# Minibinder substitutions against a Bacillus DUF960 protein

The target is a DUF960 domain-containing protein from Bacillus.

Target sequence: MKIRNIYRHCYGTASIDKMLPSIITKSIWDFFKTQILIRNNSLLSYKHIFDLKLEDSYSVLNYQQESPDFEIRSKTNVIVDKLPLAHRIWIIDNGKSFIMMLPSDY

Starting binder sequence: RHIVEVSPAAFTNQRRVLRILERVERTGKASAARQLRRVRRQARRRYAGDPAVVRYVDRLVDAGLEVLAEL

The predicted pose of the binder on its target:
């Protein structure tokens, strides 16, 4: 059995650091870690997909994975005045760490 | 079809729980558990009119307490 996933190291690519404000990346990490905590390592896919959308004064964060299918969405407390150009984000499990990246980084 | 939704109120408590778990090596398991139970008490008070938020926070705190029991 793996060590608890919420304690694994989490890194972002240079593209993530360049394209996204830290308040957004922190929110994605918090949401991701919360979902894997609640699921207790159960049935994690290798790839986790996050989509950002704007609704009124809230960012909407959608999280999904495939095989097995899982999807959940949240209105966050993060207030942004415009959607960043990079609004689909992946978190990839490389066996040791979680890596946040743009699809183009893969 | 139907997507499970997390409200902004439920979303807010996520960081608090994660920070408590991150600090456990420094604070100790007993202190971390007391802080998690405080998060739950505060959420029950603050969001008393919204049972879905309270249930989400309860699940989150229960998961955190389970992690502490395994350390």
């Amino acid at each position: 059995m793996k060590i608890r996933n919420i304690y694994r190291h989490c890194y972002g690519t240079a593209s993530i650091d360049k394209m996204l404000p830290s308040i957004i990346t922190k929110s994605i990490w918090d949401f991701f870690k919360t979902q894997i905590l609640i699921r207790n390592n159960s049935l994690l896919s290798y790839k986790h997909i996050f989509d950002l959308k704007l609704e009124d004064s809230y960012s909407v964060l959608n999280y999904q994975q495939e095989s097995p299918d899982f999807e959940i969405r949240s209105k966050t407390n993060v207030i942004v005045d415009k959607l960043p150009l990079a609004h689909r984000i992946w978190i990839i499990d490389n066996g040791k760490s979680f890596i946040m990246m743009l699809p183009s980084d893969y | 079809r139907h997507i499970v939704e997390v409200s902004p109120a439920a979303f807010t408590n996520q960081r608090r729980v994660l920070r408590i778990l991150e600090r456990v090596e420094r604070t100790g398991k007993a202190s971390a558990a007391r802080q998690l139970r405080r998060v739950r008490r505060q959420a029950r008070r603050r969001y008393a009119g919204d049972p879905a938020v309270v249930r989400y926070v309860d699940r989150l705190v229960d998961a955190g307490l389970e992690v502490l029991a395994e350390l």

All structures and binding effects here are computed predictions, with no experimental measurement behind them.

## The binder's opening loop and helices

Q: What does p.Val6Thr do in the binder's opening loop?

A: Computed binding stays about level with the starting design, which remains the template (the best design so far). Threonine keeps the backbone hydrogen bonds to target Arg73 and Lys75 and hydrogen-bonds to target Ser74, but gives up valine's packing against target Ile72 and Ser74.

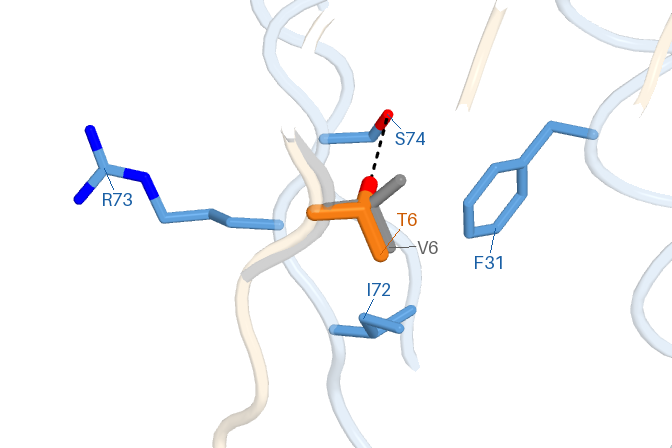
Binder p.Val6Thr, with the old side chain gray, the new one orange, and target Phe31, Ile72, Arg73 and Ser74 blue. Each close-up shows one of several predicted models, with close polar atoms joined by dashes; a bond that most other predictions lack is treated as absent in the text.

Q: How does p.Arg15Lys + p.Val17Arg fare in helix 1?

A: Predicted affinity decreases sharply. In the template, binder Arg15 forms a salt bridge with target Asp30, and binder Val17 grazes target Leu37. The mutant cannot be placed reliably on the target, so its contacts offer no explanation.

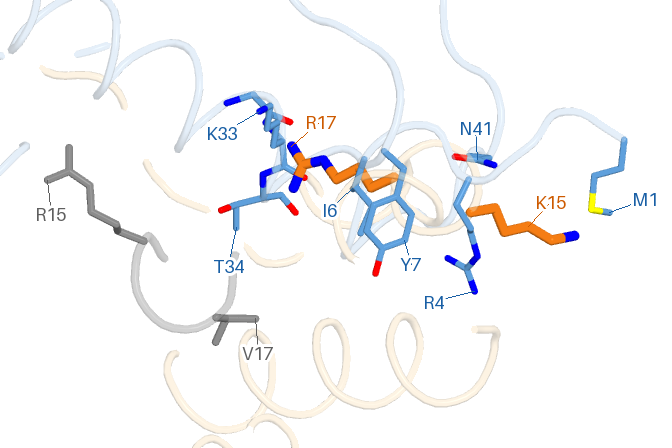
Binder p.Arg15Lys + p.Val17Arg overlaid on the template's pose, with target residues including Tyr7, Lys33 and Thr34.

Q: What follows from p.Ser7Trp + p.Gln14Leu, in the loop and helix 1?

A: The pair is expected to hurt greatly. Binder position 7 still only brushes target Lys75, and position 14 still rests on target Thr34. Farther away, binder Glu70 loses its salt bridge to target Arg4 while binder Glu66 gains one to target Lys2. No clear cause emerges.

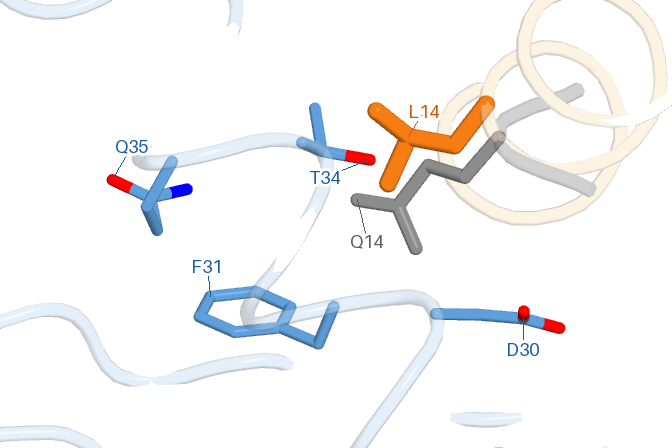
Binder p.Gln14Leu with target Asp30, Phe31, Thr34 and Gln35.

Q: What is the effect of p.Arg15Leu alone?

A: It is predicted to weaken binding. Leucine lies against target Asp30 but cannot replace the salt bridge, suggesting that this carboxylate prefers a polar partner.

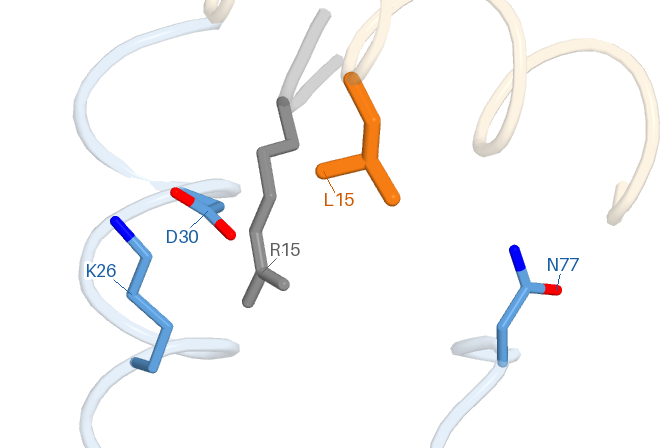
Binder p.Arg15Leu with target Lys26, Asp30 and Asn77.

Q: What happens with p.Gly64Asp in helix 3?

A: Computed binding goes down steeply. Like glycine, aspartate hardly reaches target Leu37, but binder Leu21, Tyr56 and Val67 lose contacts with target Tyr7, Ile38 and Ile6, respectively. Added bulk or charge may unsettle this largely nonpolar patch.

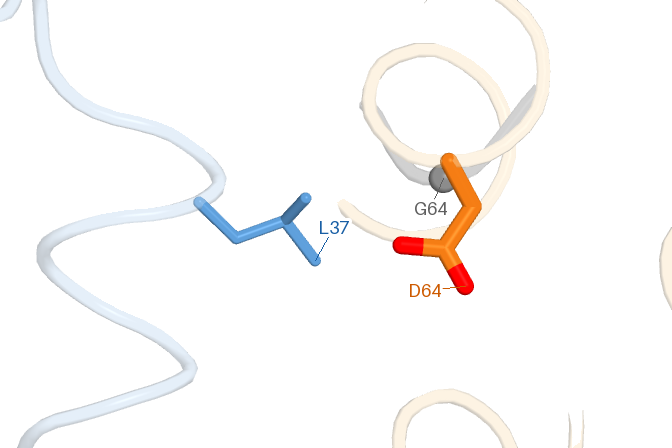
Binder p.Gly64Asp with target Leu37.

## Along binder helix 1

Q: How does p.Pro8Asp affect binding?

A: Predicted affinity decreases. Proline packs against target Tyr58 and Lys75, whereas aspartate only skims target Lys75 and Asn77. Binder Val6 also loses its backbone hydrogen bond to target Lys75, so the neighboring loop may be less well held.

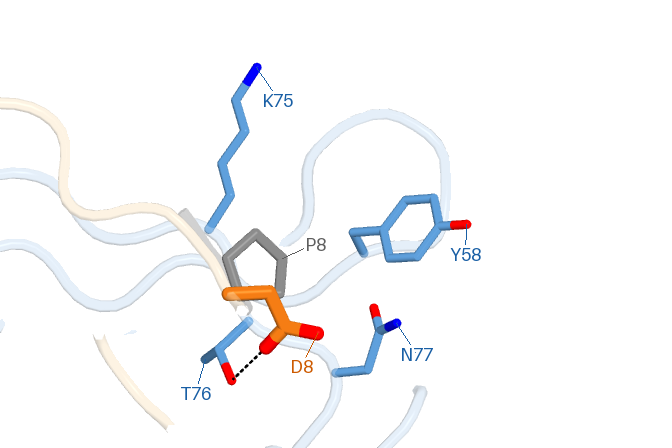
Binder p.Pro8Asp with target Tyr58, Lys75, Thr76 and Asn77.

Q: And p.Pro8Val?

A: It is predicted to strengthen binding, and this mutant becomes the template. Valine sits against target Lys75, Thr76 and Asn77, while binder Glu5 and Phe11 gain packing with target Arg73 and Asn77, respectively. A compact, branched nonpolar side chain seems to fit the end of the target strand.

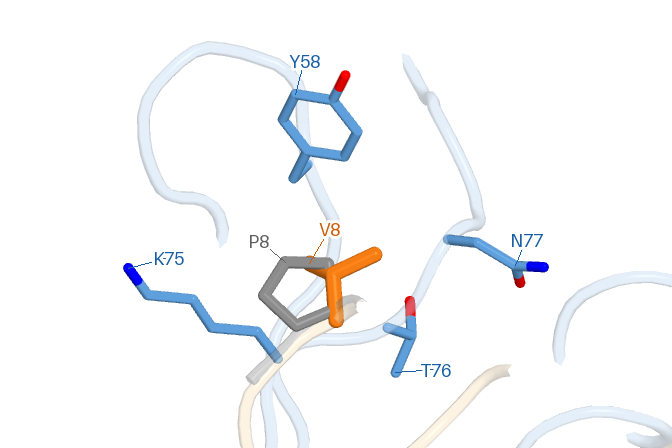
Binder p.Pro8Val with target Tyr58, Lys75, Thr76 and Asn77.

Q: What does p.Gln14Arg do?

A: It is predicted to be very harmful. Arginine keeps glutamine's contact with target Thr34 but loses target Phe31. The binder shifts, and its loop gives up contacts with target Glu71 and Arg73. The long, charged side chain probably fits poorly against this target helix.

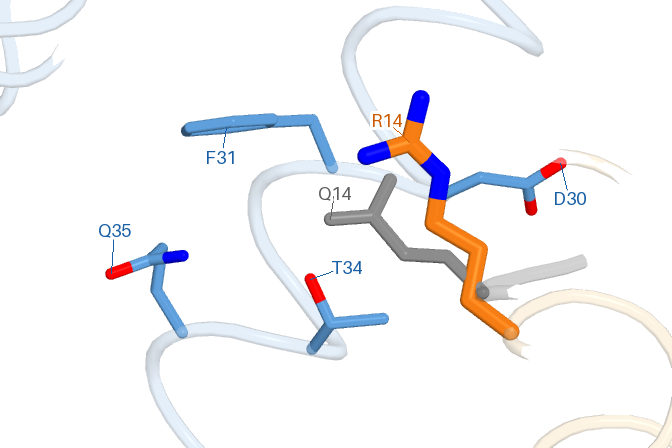
Binder p.Gln14Arg with target Asp30, Phe31, Thr34 and Gln35.

Q: How does p.Phe11Ile + p.Leu18Glu compare with the template?

A: Computed binding goes far down, and no dependable pose emerges. In the template, binder Phe11 covers target Ser27, Thr76 and Asn77, and binder Leu18 meets target Asp30 and Lys33. Losing the ring or placing an acid beside target Asp30 could each contribute.

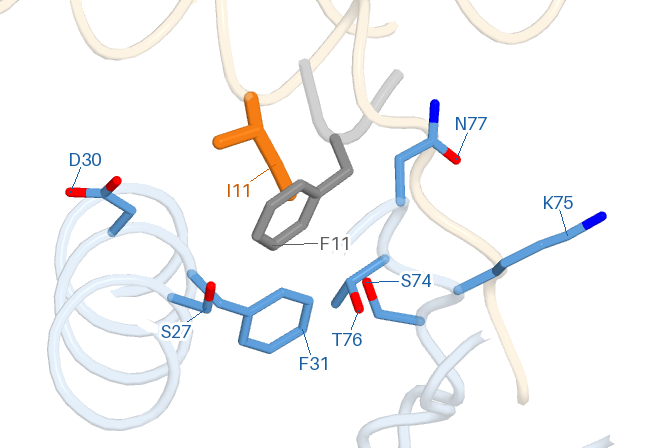
Binder p.Phe11Ile with target residues including Ser27, Phe31, Thr76 and Asn77.

## The binder's loop and helix 3

Q: What comes of p.Val4Pro + p.Glu70Gln, near opposite ends of the binder?

A: Predicted affinity increases, and both substitutions enter the template. Proline retains packing with target Ile72 and the backbone bond to target Arg73, though the one to target Glu71 goes. Binder Gln70 hydrogen-bonds to target Arg4 in place of a salt bridge. Proline may stiffen the loop, but neither substitution is tested alone.

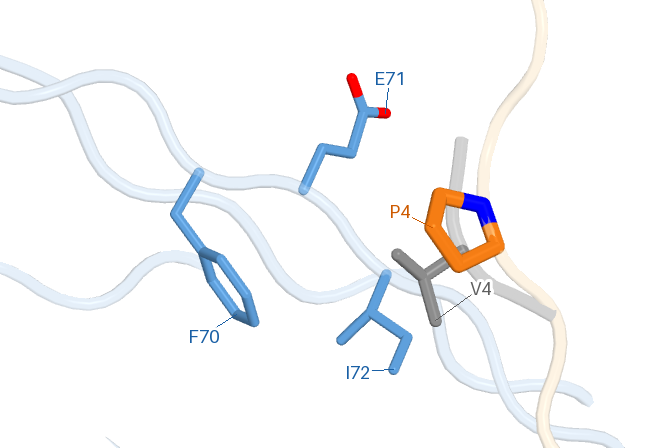
Binder p.Val4Pro with target Phe70, Glu71 and Ile72.

Q: What about p.Pro4Leu + p.Thr12Arg, in the loop and helix 1?

A: This is expected to hurt badly. Leucine restores the backbone bond to target Glu71 but leaves target Ile72, and arginine loses threonine's contact with target Asn77. Binder Tyr56 also stops hydrogen-bonding to target Gln35. Either substitution could be responsible.

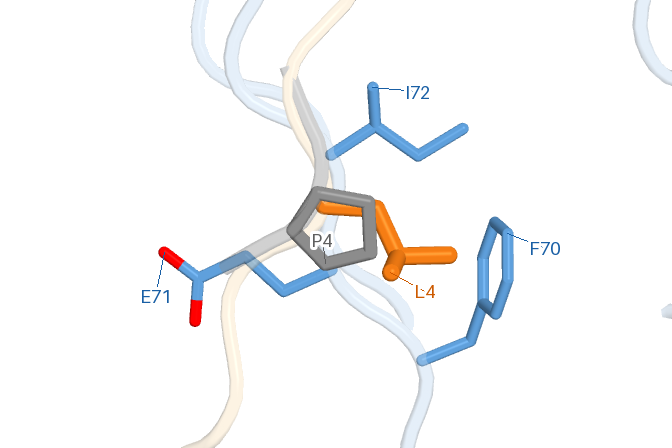
Binder p.Pro4Leu with target Phe70, Glu71 and Ile72.

Q: How does p.Gly64Glu + p.Gln70Leu fare in helix 3?

A: It is predicted to weaken binding greatly. Binder Glu64 forms a salt bridge with target Arg4, while binder Leu70 finds no lasting partner. The pose moves, costing binder Val6 and Val8 contacts with the target strand. As with aspartate, a larger, acidic residue at position 64 may disturb the fit, though leucine could contribute.

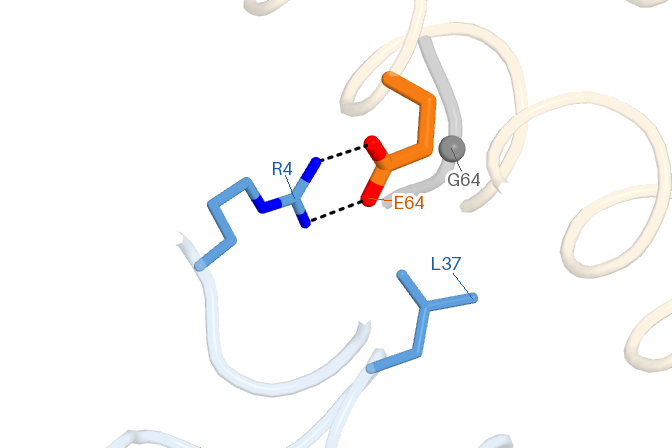
Binder p.Gly64Glu with target Arg4 and Leu37.

Q: What does p.Arg1Lys + p.Ala63Glu change?

A: Predicted affinity hardly moves, and the template stays. The binder's first residue loses only a glancing contact with target Glu71. In helix 3, glutamate keeps alanine's packing with target Leu37 but not Ile38. A new salt bridge from binder Arg19 to target Asp30 may offset lost packing.

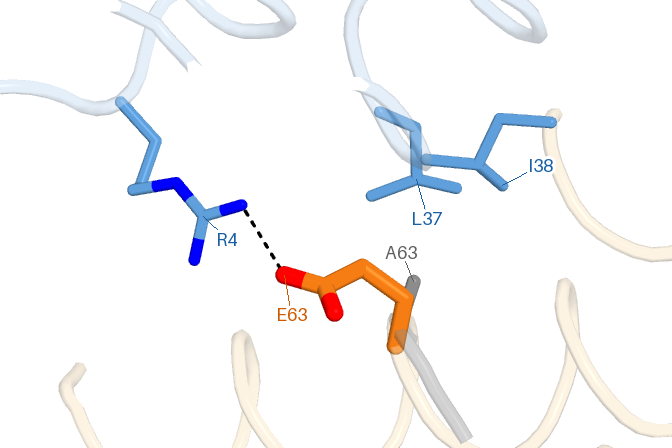
Binder p.Ala63Glu with target Arg4, Leu37 and Ile38.

## Where binder and target helices meet

Q: What is the effect of p.Arg15Gln + p.Val17Ile?

A: Computed binding goes up, making this mutant the template. Glutamine trades the salt bridge for hydrogen bonds to target Asp30 and Asn77, linking a target helix and loop. Binder Thr12 and Gln14 gain hydrogen bonds to target Asn77 and Thr34, respectively. Isoleucine has no persistent target contact, but could act indirectly, so credit belongs to the pair.

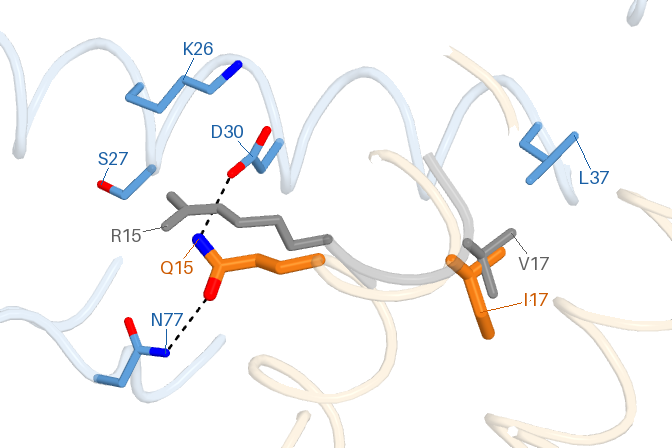
Binder p.Arg15Gln + p.Val17Ile with target residues including Asp30, Leu37 and Asn77.

Q: What happens with p.Thr12Ala + p.Gln14Ala?

A: The pair is predicted to be harmless, but is not carried forward. The hydrogen bonds just gained at these positions disappear, although binder Ala14 still touches target Thr34. They seem dispensable, perhaps because binder Phe11 and Leu18 gain packing with target Phe31 and Thr34, respectively.

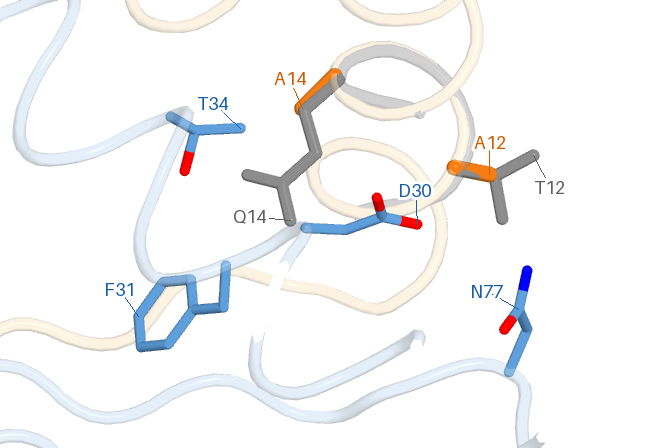
Binder p.Thr12Ala + p.Gln14Ala with target Asp30, Phe31, Thr34 and Asn77.

Q: How does p.Leu60His in helix 3 compare?

A: Computed binding is essentially unchanged, so the template keeps leucine. Histidine preserves packing against target Thr34 and Ile38 and hydrogen-bonds to the former's backbone. Binder Gln14 loses its own bond to that threonine, possibly cancelling the gain.

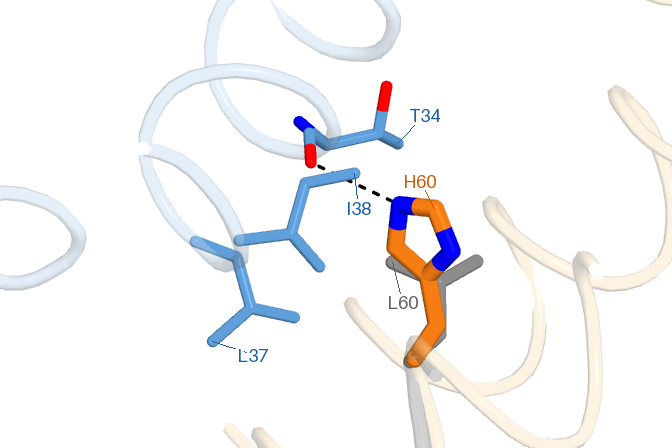
Binder p.Leu60His with target Thr34, Leu37 and Ile38.

Q: What results from p.Glu5Gln + p.Val67Trp, in the loop and helix 3?

A: The pair is expected neither to help nor to hurt, and is not kept. Glutamine forfeits salt bridges to target Arg73 and Lys75, while tryptophan keeps contact with target Ile3 and Tyr7 and also reaches target Leu37. The effects may balance, or both may be small.

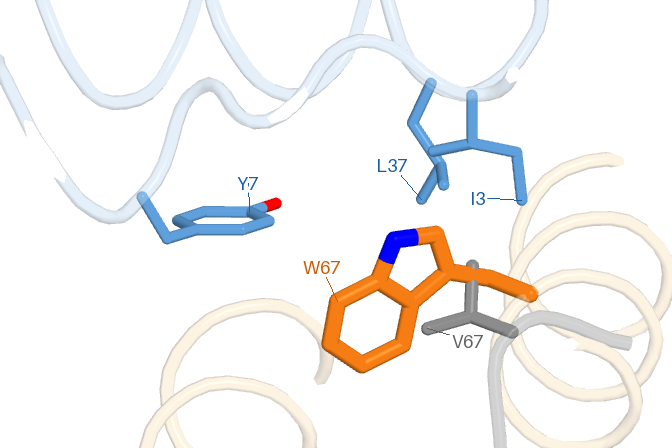
Binder p.Val67Trp with target Ile3, Tyr7 and Leu37.

## The whole interface

The best design carries p.Val4Pro + p.Pro8Val + p.Arg15Gln + p.Val17Ile + p.Glu70Gln. Its predicted binding is far stronger than the starting design's, and its interface is modelled with confidence.

Final binder sequence: RHIPEVSVAAFTNQQRILRILERVERTGKASAARQLRRVRRQARRRYAGDPAVVRYVDRLVDAGLEVLAQL

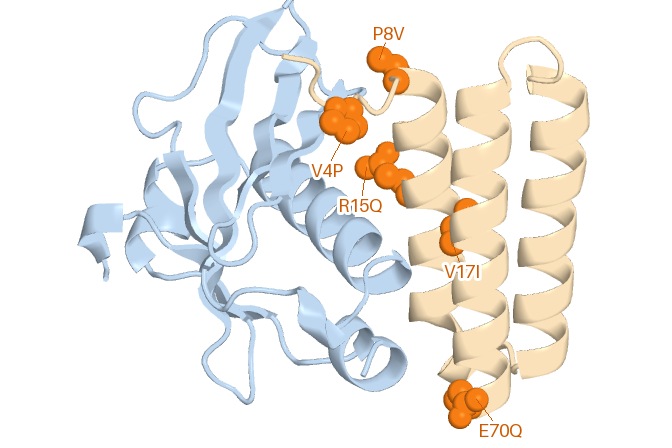
The final complex, with the target pale blue, the binder pale orange, and side chains that differ from the start as orange spheres.

Along the target strand, the predictions favor backbone pairing from binder positions 4 and 6 to target Arg73 and Lys75, followed by compact, nonpolar valine at position 8. Proline at 4 is favored together with glutamine at 70.

In binder helix 1, they favor keeping aromatic Phe11 and nonpolar Leu18, which are only tested together, and offering target Asp30 a polar partner at 15, best seen as glutamine paired with isoleucine at 17. In binder helix 3, Tyr56, Leu60, Ala63 and Val67 supply packing against the target helices, with some latitude at 60, 63 and 67, while position 64 is best left as glycine.

The predictions argue against acids at binder positions 8 and 64, arginine at 14 and leucine at 15. They also suggest that a new salt bridge is worth little if the binder's loop loses its fit along the target strand.